Substitutions in a minibinder against a Trypanosoma Rieske-type protein

The target was the soluble Rieske-type ferredoxin domain-containing protein from Trypanosoma.

Target sequence: MVEKHMYDGWSYERLRQQRNRAHFLLEEPYRFITVLLHHGKLYAIDSPCYHGSGPLGEGQIVDLEDMDTVVTSGDGKLGSSRVPCLRCPWHSYLISIETGELVEVLSVEGTKTGRENQADNDVAEEMPSYPLQHRFGTCGGATHVSRKGVVQRTHQVSLDEATGILTIEVEDEEVMRRRPLPSDKVAGDIKNGALTMQIFDIKARGLE

Starting binder sequence: MKKLILLLKGFPFELKGKLSKKQLFEAYMWLQMIVRAIENSSKNPSEDQEKIIKLAEKLIEKLKKKLR

Backbone model:
Amino acid sequence: MVEKHMYDGWSYERLRQQRNRAHFLLEEPYRFITVLLHHGKLYAIDSPCYHGSGPLGEGQIVDLEDMDTVVTSGDGKLGSSRVPCLRCPWHSYLISIETGELVEVLSVEGTKTGRENQADNDVAEEMPSYPLQHRFGTCGGATHVSRKGVVQRTHQVSLDEATGILTIEVEDEEVMRRRPLPSDKVAGDIKNGALTMQIFDIKARGLE
Amino acid sequence: MKKLILLLKGFPFELKGKLSKKQLFEAYMWLQMIVRAIENSSKNPSEDQEKIIKLAEKLIEKLKKKLR
């Protein structure tokens, strides 16, 4: 069973003006979700990173070229697959926005790991108001990656351009409990979300 | 939400302490993410949500000054 959460006043232009992303906090049940726009396609993923609850939703989108997975183009030609990832600002984990898989770069053919590329610079001109904005390189060219399993729950999302309605579809809590993912603890429980702000809580107590 | 309100009320004392620029930036990113999420998700924020936004925006402005 899927619950639909609908929001008025959205457009692809509005998403582009907000650095190709928008964050949402669903209330019943609580869930912290980020919607991403990348190469004309929408994605939805849990906002806090499964690992250390970092702000994954504010991460840079990095397009990896996975040489170990071959896809067929429209004319039957074979090519490498693109793996669009979010890079968490806190610990630099790469999370696939398509699947929620943890992605590790094992090697880069003919180039260094983490090679600079402008694959996600579609937000660069409209730099966010954040001070000390992280500048992440993009990975282009041939890479060999390891997919370490799904750690971050993804959700279905659509935008009806005619009405301006953005719809996020979240599976029922019972369905999610039968197939739990690590991000559920940080995105789907506000008490755990409050604990992921440890820097506020630990520093306040430590200075007393 | 009430636990988050309490944490945000206590944070101004942290701004007087010795937080690294990395820690200040981390707090800034989280506060921005929460504020934008509440604003996008509710046209009529609850009383607790309004309080979180007001506290977070005050903290965000203070963090901007310290990060310059």

All structures and binding effects described here were predicted by computer, and none was measured.

Trial 1. The M33G variant of the binder was predicted to be severely impaired in binding relative to the starting design. M33, in helix 2, had nestled among target H23, F32, S47, P55, G57 and E58, and with glycine there, no reliable complex emerged. Glycine probably left this pocket empty and may also have loosened the helix. The starting design was kept.

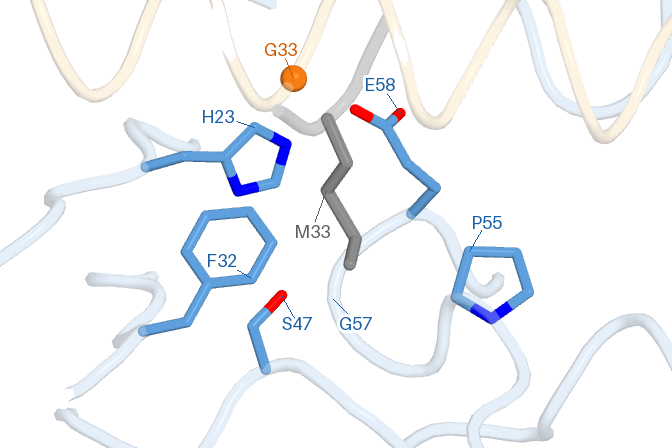
Close-up of M33G, with the old side chain in gray, the new residue in orange and target H23, F32, S47, P55, G57 and E58 in blue. The close-ups each come from a single predicted structure, whose polar contacts are dashed; a bond that most other predictions lack is treated as absent in the text.

Trial 2. The E14W/S41W variant was expected to bind far less avidly than the starting design and was discarded. Binder loop residue E14 had only grazed target A204, whereas S41, in helix 2, had rested on target L25 and hydrogen-bonded to its backbone. The variant could not be placed with confidence. Crowding at position 41 was a plausible cause, although neither tryptophan was tested alone.

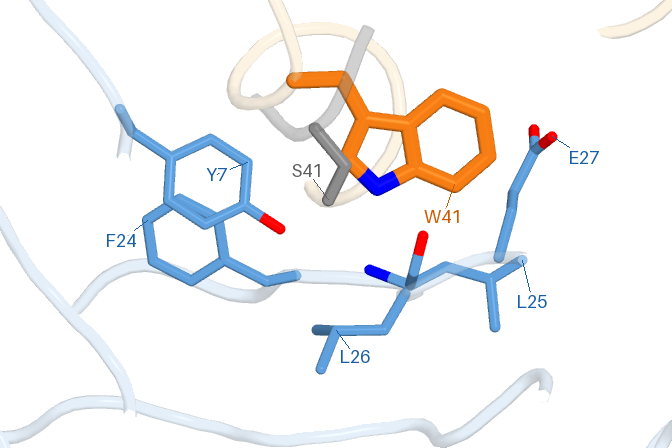
Close-up of S41W with target Y7, F24, L25, L26 and E27.

Trial 3. The L4Y/S41M variant, also built from the starting design, was computed to be the weaker binder. In helix 1, Y4 reached target L25 and hydrogen-bonded to target E27, where leucine had made no lasting contact. Binder M41 lay against target Y7 and L25 but lacked serine's hydrogen bond. The binder shifted, gaining contacts with target Y30, M127 and P128 while its I34 left target F32. The added contacts apparently did not repay the losses, and the pair was dropped.

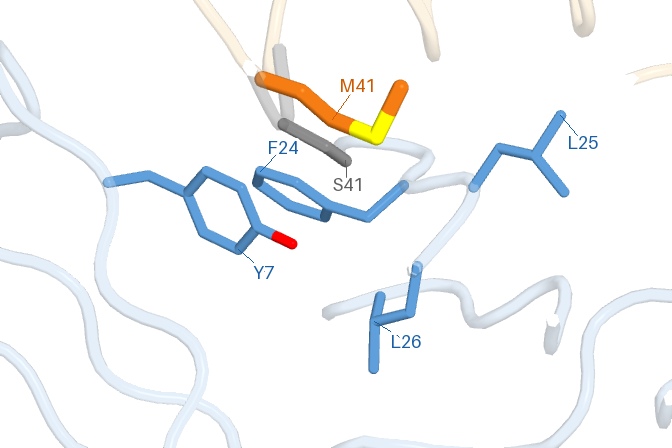
Close-up of S41M with target Y7, F24, L25 and L26.

Trial 4. The L4V/I38S variant lost predicted affinity and was set aside. Neither residue at binder position 4 held the target, and position 38, in helix 2, only brushed target L25 before and after. The binder moved, so that its F11 left target F200, its R36 paired with target E58 and its L59 met target I202 and L207. Shrinking these hydrophobic side chains may have disturbed the binder's own packing.

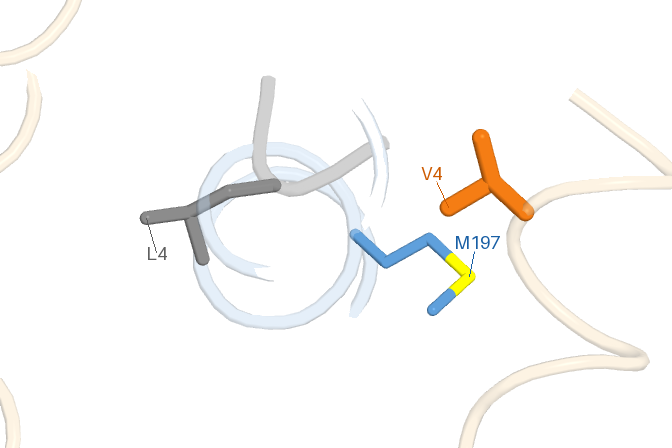
Close-up of L4V with target M197, the old binder superimposed on the new pose.

Trial 5. The E14L variant was predicted to associate with the target about as readily as the starting design, which was retained. The binder's glutamate had skimmed target A204, and leucine found no stable partner despite a shift in pose. A hydrophobic side chain in this loop seemed to have little to bury itself against.

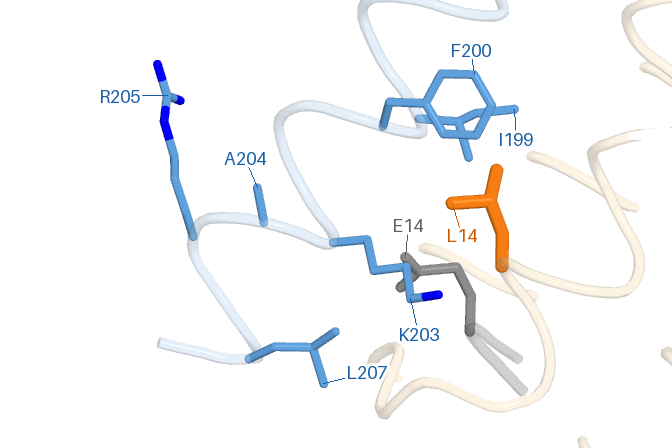
Close-up of E14L with target F200, K203, A204 and R205.

Trial 6. Against the starting design, L7M/E14A left predicted binding essentially unchanged and was not adopted. M7, in helix 1, made a contact with target T196 that leucine had lacked, and binder A14 settled against target K203. Meanwhile, binder M33 lost touch with target G57. The new contacts may have been too minor to matter, or were offset by that loss.

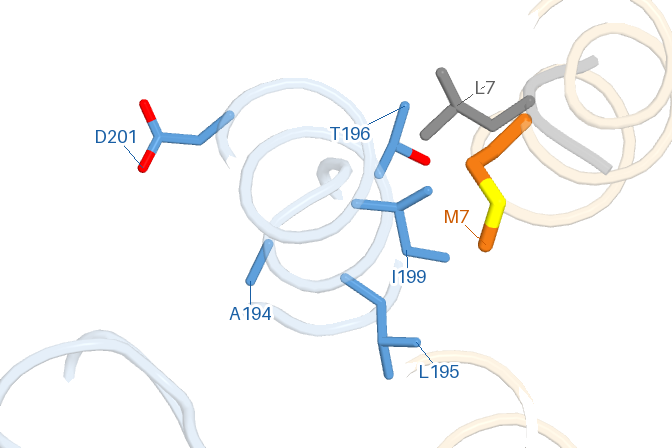
Close-up of L7M with target L195, T196 and I199.

Trial 7. In modelled binding, the N40I/Q49Y variant was greatly impaired, and it was rejected. N40, in helix 2, had fitted against target W10 and F24 and hydrogen-bonded to the backbone of target H23. Q49, in helix 3, had hydrogen-bonded to target E27. The variant gave no dependable binding mode. An isoleucine side chain cannot replace asparagine's hydrogen bond, which may explain the decline, though Q49Y could have contributed.

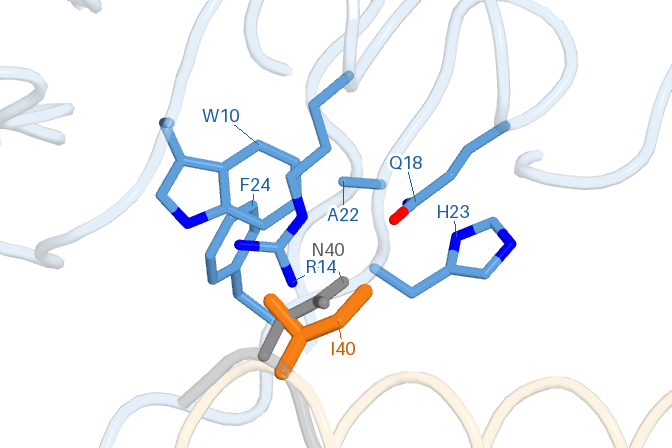
Close-up of N40I with target W10, A22, H23 and F24.

Trial 8. The F25M/M29Q variant was expected to bind about as well as the starting design, which stayed in place. Both substitutions lay in helix 2, where position 25 remained at the fringe of target Y130. Binder M29 had pressed against target P55, E58 and P89, while the more polar glutamine made only glancing contacts. A shift brought binder L7 onto target F200, perhaps in compensation.

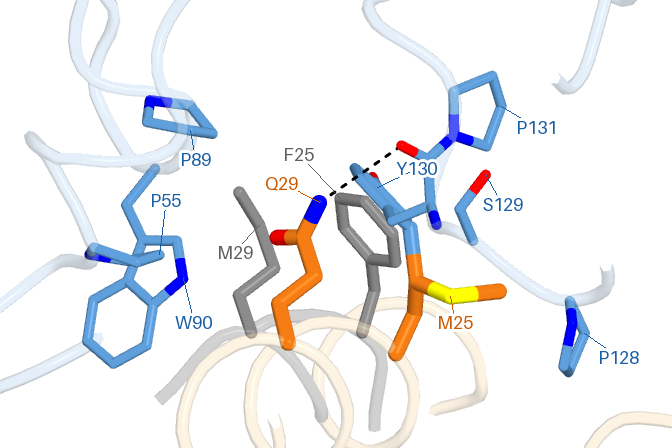
Close-up of M29Q and F25M with target P55, P89, W90 and Y130.

Trial 9. Built from the starting design, the K3Y/Q23I variant was predicted to be neither stronger nor weaker and was not kept. Neither original residue had engaged the target consistently. Y3, in helix 1, now leaned on target K191, and I23, in helix 2, just reached target R205. The binder moved and its F11 left target F200, possibly cancelling any benefit.

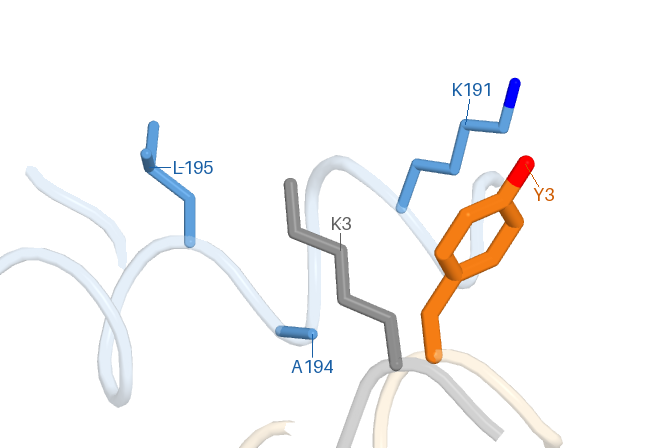
Close-up of K3Y with target K191, A194 and L195.

Trial 10. The K22D/E26N variant gained predicted affinity and became the best design so far. Both helix 2 positions stayed near target W90, with 22 grazing it and 26 resting against it, and N26 added a hydrogen bond to the backbone of target I199. In the shifted pose, binder L7 met target F200 and binder M33 left target F32. A neutral amide may have suited the tryptophan's surroundings better than a carboxylate, but the gain belonged to the pair, and both were carried forward.

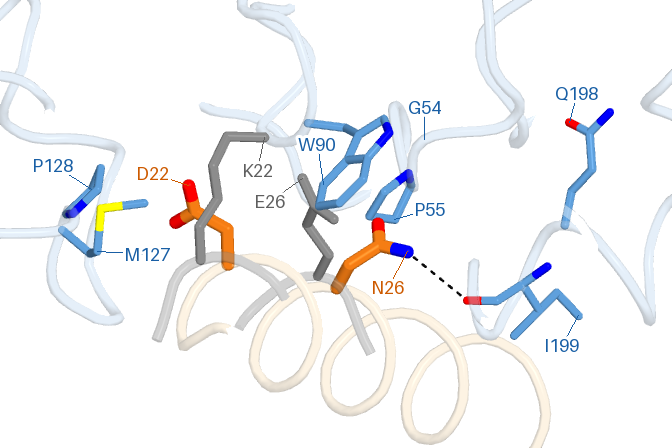
Close-up of E26N and K22D with target P55, W90 and I199.

Trial 11. The E14D/F25A variant was computed to associate about as readily as the best design so far and was not adopted. In that design, binder E14 lay against target I202 and binder F25 against target Y130. The shorter replacements made only faint contacts, and binder W30 slipped off target L195 as the pose changed. The contacts did not explain why these losses were tolerated.

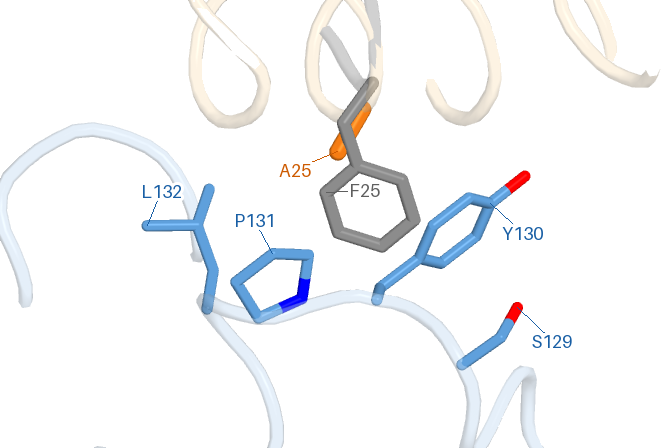
Close-up of F25A with target S129, Y130, P131 and L132.

Trial 12. Against the best design so far, S42Y was predicted to give a better binder, and it was carried forward. Serine, in the loop after helix 2, had had no regular partner on the target. Tyrosine lay against target L25 and hydrogen-bonded to its backbone. As the only substitution, it could take the credit, probably because its ring and the new hydrogen bond extended the neighboring interface.

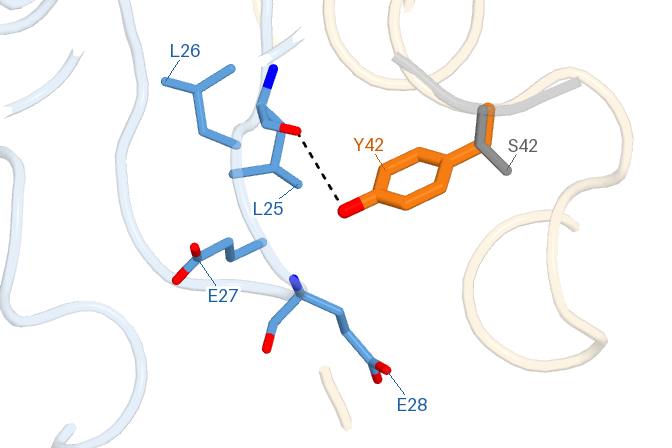
Close-up of S42Y with target L25, L26, E27 and E28.

Trial 13. In predicted binding, the L7F/Q32R variant was about level with the best design so far and was not retained. Binder F7 touched target T196 and F200, as leucine had. In helix 2, R32 replaced an unengaged glutamine and formed salt bridges with target E58 and E125, and binder R36 also paired with E125. However, R32 came close to target R19, and repulsion between them may have offset the attraction.

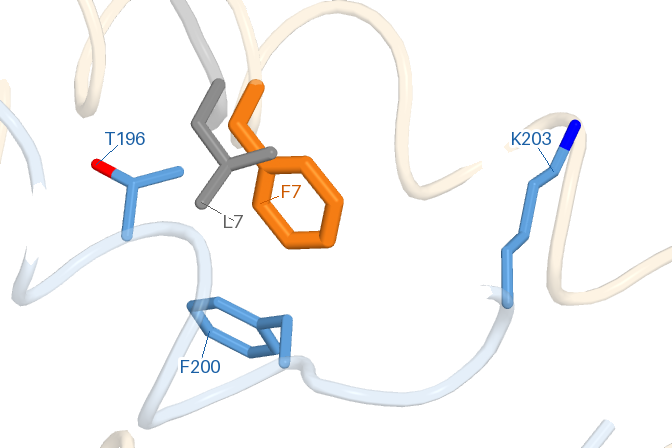
Close-up of L7F with target T196, F200 and K203.

Trial 14. The Y42K variant was expected to bind less avidly than the best design so far, so tyrosine stayed. Lysine formed a salt bridge with target E27, and binder Q49 gained a hydrogen bond to the same residue, but the packing and backbone hydrogen bond from position 42 to target L25 disappeared. A charge pair competing with water was probably worth less than the tyrosine's fit.

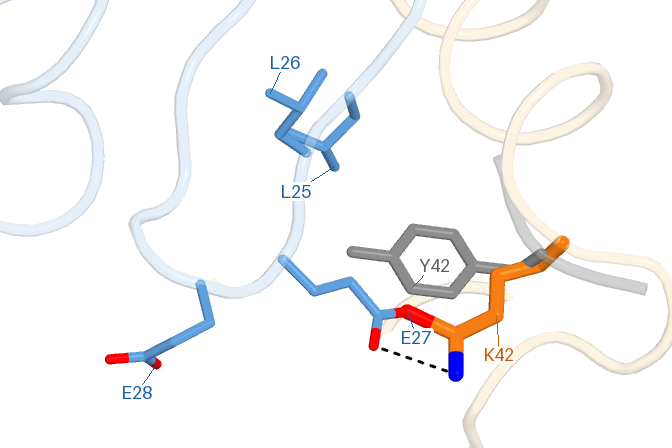
Close-up of Y42K with target L25, L26, E27 and E28.

Trial 15. The L8A/L31V variant, made from the best design so far, was modelled as the weaker binder and was dropped. L8, in helix 1, had rested on target F200, whereas alanine merely skimmed target S53. In helix 2, V31 lost leucine's light touch on target F200. The binder moved, gaining contacts with target W90 and L207, while its F25 left target Y130 and its W30 left target L195. Reduced hydrophobic packing around target F200 may have contributed.

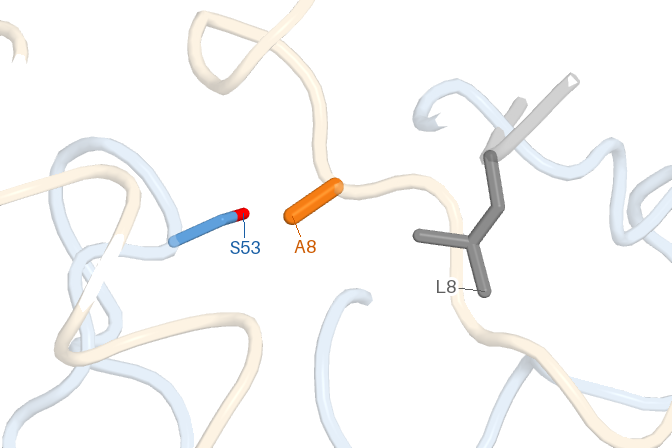
Close-up of L8A with target S53, the old binder superimposed on the new pose.

Trial 16. The L31A/Q32R variant gained computed affinity and became the best design so far. Binder A31 made no lasting target contact, while R32 lay along target E58 and formed salt bridges with it and target E126, still close to target R19. The binder resettled, moving its L7 from target T196 to I190, bringing its P12 and L19 onto target F200 and drawing its M29 off target P89. Since Q32R had brought no gain alongside L7F, the small alanine may have allowed a more favorable pose, but neither substitution was isolated. Both were kept.

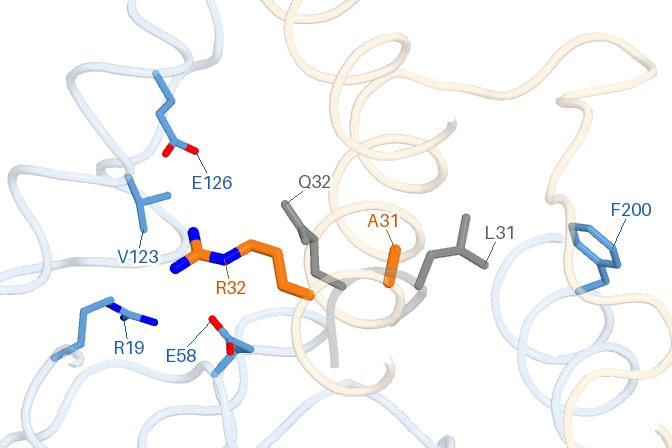
Close-up of Q32R and L31A with target R19, E58, V123, E126 and F200.

Trial 17. The Y28A/N40M variant was predicted to associate far less readily than the best design so far and was rejected. Y28, in helix 2, had hydrogen-bonded to target E126 and rested on target M127, and alanine did neither. Binder M40 fitted among target W10, A22, H23 and F24 but lacked asparagine's hydrogen bond to the H23 backbone. The pose also shifted, separating binder P12, D22 and N26 from their partners, target F200, Y130 and P55, respectively. Either substitution, or both, could have caused the decline.

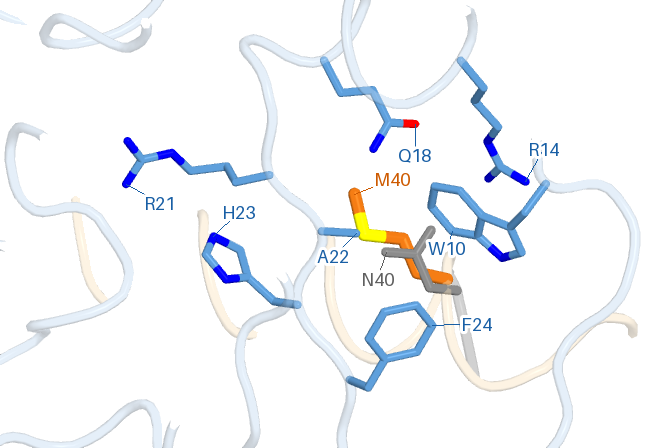
Close-up of N40M with target W10, A22, H23 and F24.

Trial 18. Against the best design so far, F11A/L59V was predicted to give a poorer binder and was not kept. Binder loop residue F11 had hydrogen-bonded through its backbone to target T196, whereas A11 had no steady partner, and the adjacent P12 left target F200 as the pose changed. V59, in helix 3, made a new contact with target I202. Alanine offers the same backbone groups, so the phenyl ring may have helped position the loop, although a cost from L59V was also possible.

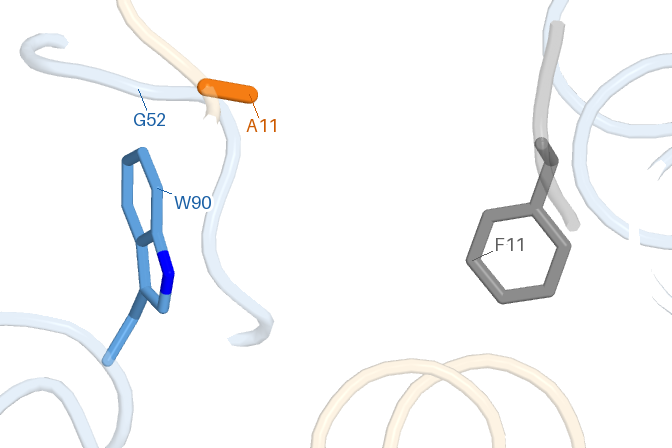
Close-up of F11A with target G52 and W90, the old binder superimposed on the new pose.

The best design overall came from trial 16 and carried K22D, E26N, L31A, Q32R and S42Y. It was predicted to bind far better than the starting design, and its interface was modelled with confidence.

Final binder sequence: MKKLILLLKGFPFELKGKLSKDQLFNAYMWARMIVRAIENSYKNPSEDQEKIIKLAEKLIEKLKKKLR

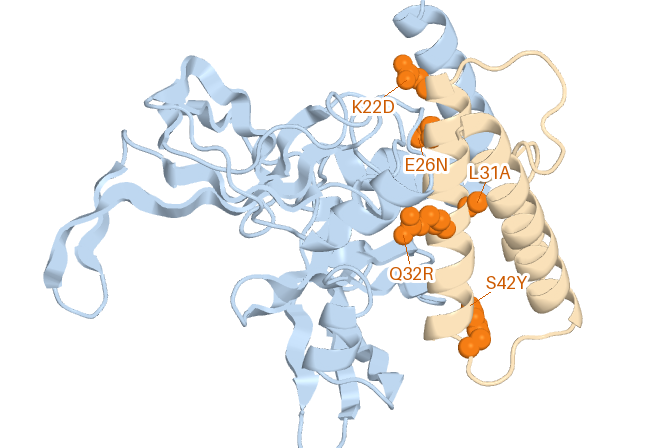
The whole final complex, with the target in pale blue, the binder in pale orange and the side chains that differ from the start as orange spheres.

For this target, the predictions favored an interface carried by binder helix 2, with hydrophobic side chains at its center. Binder M33 filled the site around target H23, S47, P55, G57 and E58. Binder W30 lay against target P48, P55, I190 and L195 and hydrogen-bonded to the S53 backbone, while the binder's small A37 fitted against target H23, F24, L25 and F32. At the end of the helix, the favored designs kept the compact, polar N40 and S41, which bonded to the target backbone at H23 and L25. Tyrosine was preferred to serine or lysine at binder position 42, where it engaged target L25 at first and target E27 in the final pose.

Around that center, the predictions favored binder D22 together with N26. In the final complex, the aspartate paired with target R135 and hydrogen-bonded to target Y130, and the neutral amide sat against target P55 and W90. They also favored a small A31 together with a positive R32, which faced target E58 and E126. Binder Y28 supplied an aromatic, hydrogen-bonding side chain at target E126 and M127, while binder L7, F11, P12 and L19 held the target stretch from I190 to F200.

The predictions argued against glycine at binder position 33 and against trading Y42 for a salt bridge. Less certainly, because the substitutions came in pairs, they disfavored hydrophobic replacements at 40 and 41 and smaller side chains at 8, 11, 28 and 38. New contacts at the edge of the interface often brought no predicted gain, and every variant that replaced N40 or S41 fared worse.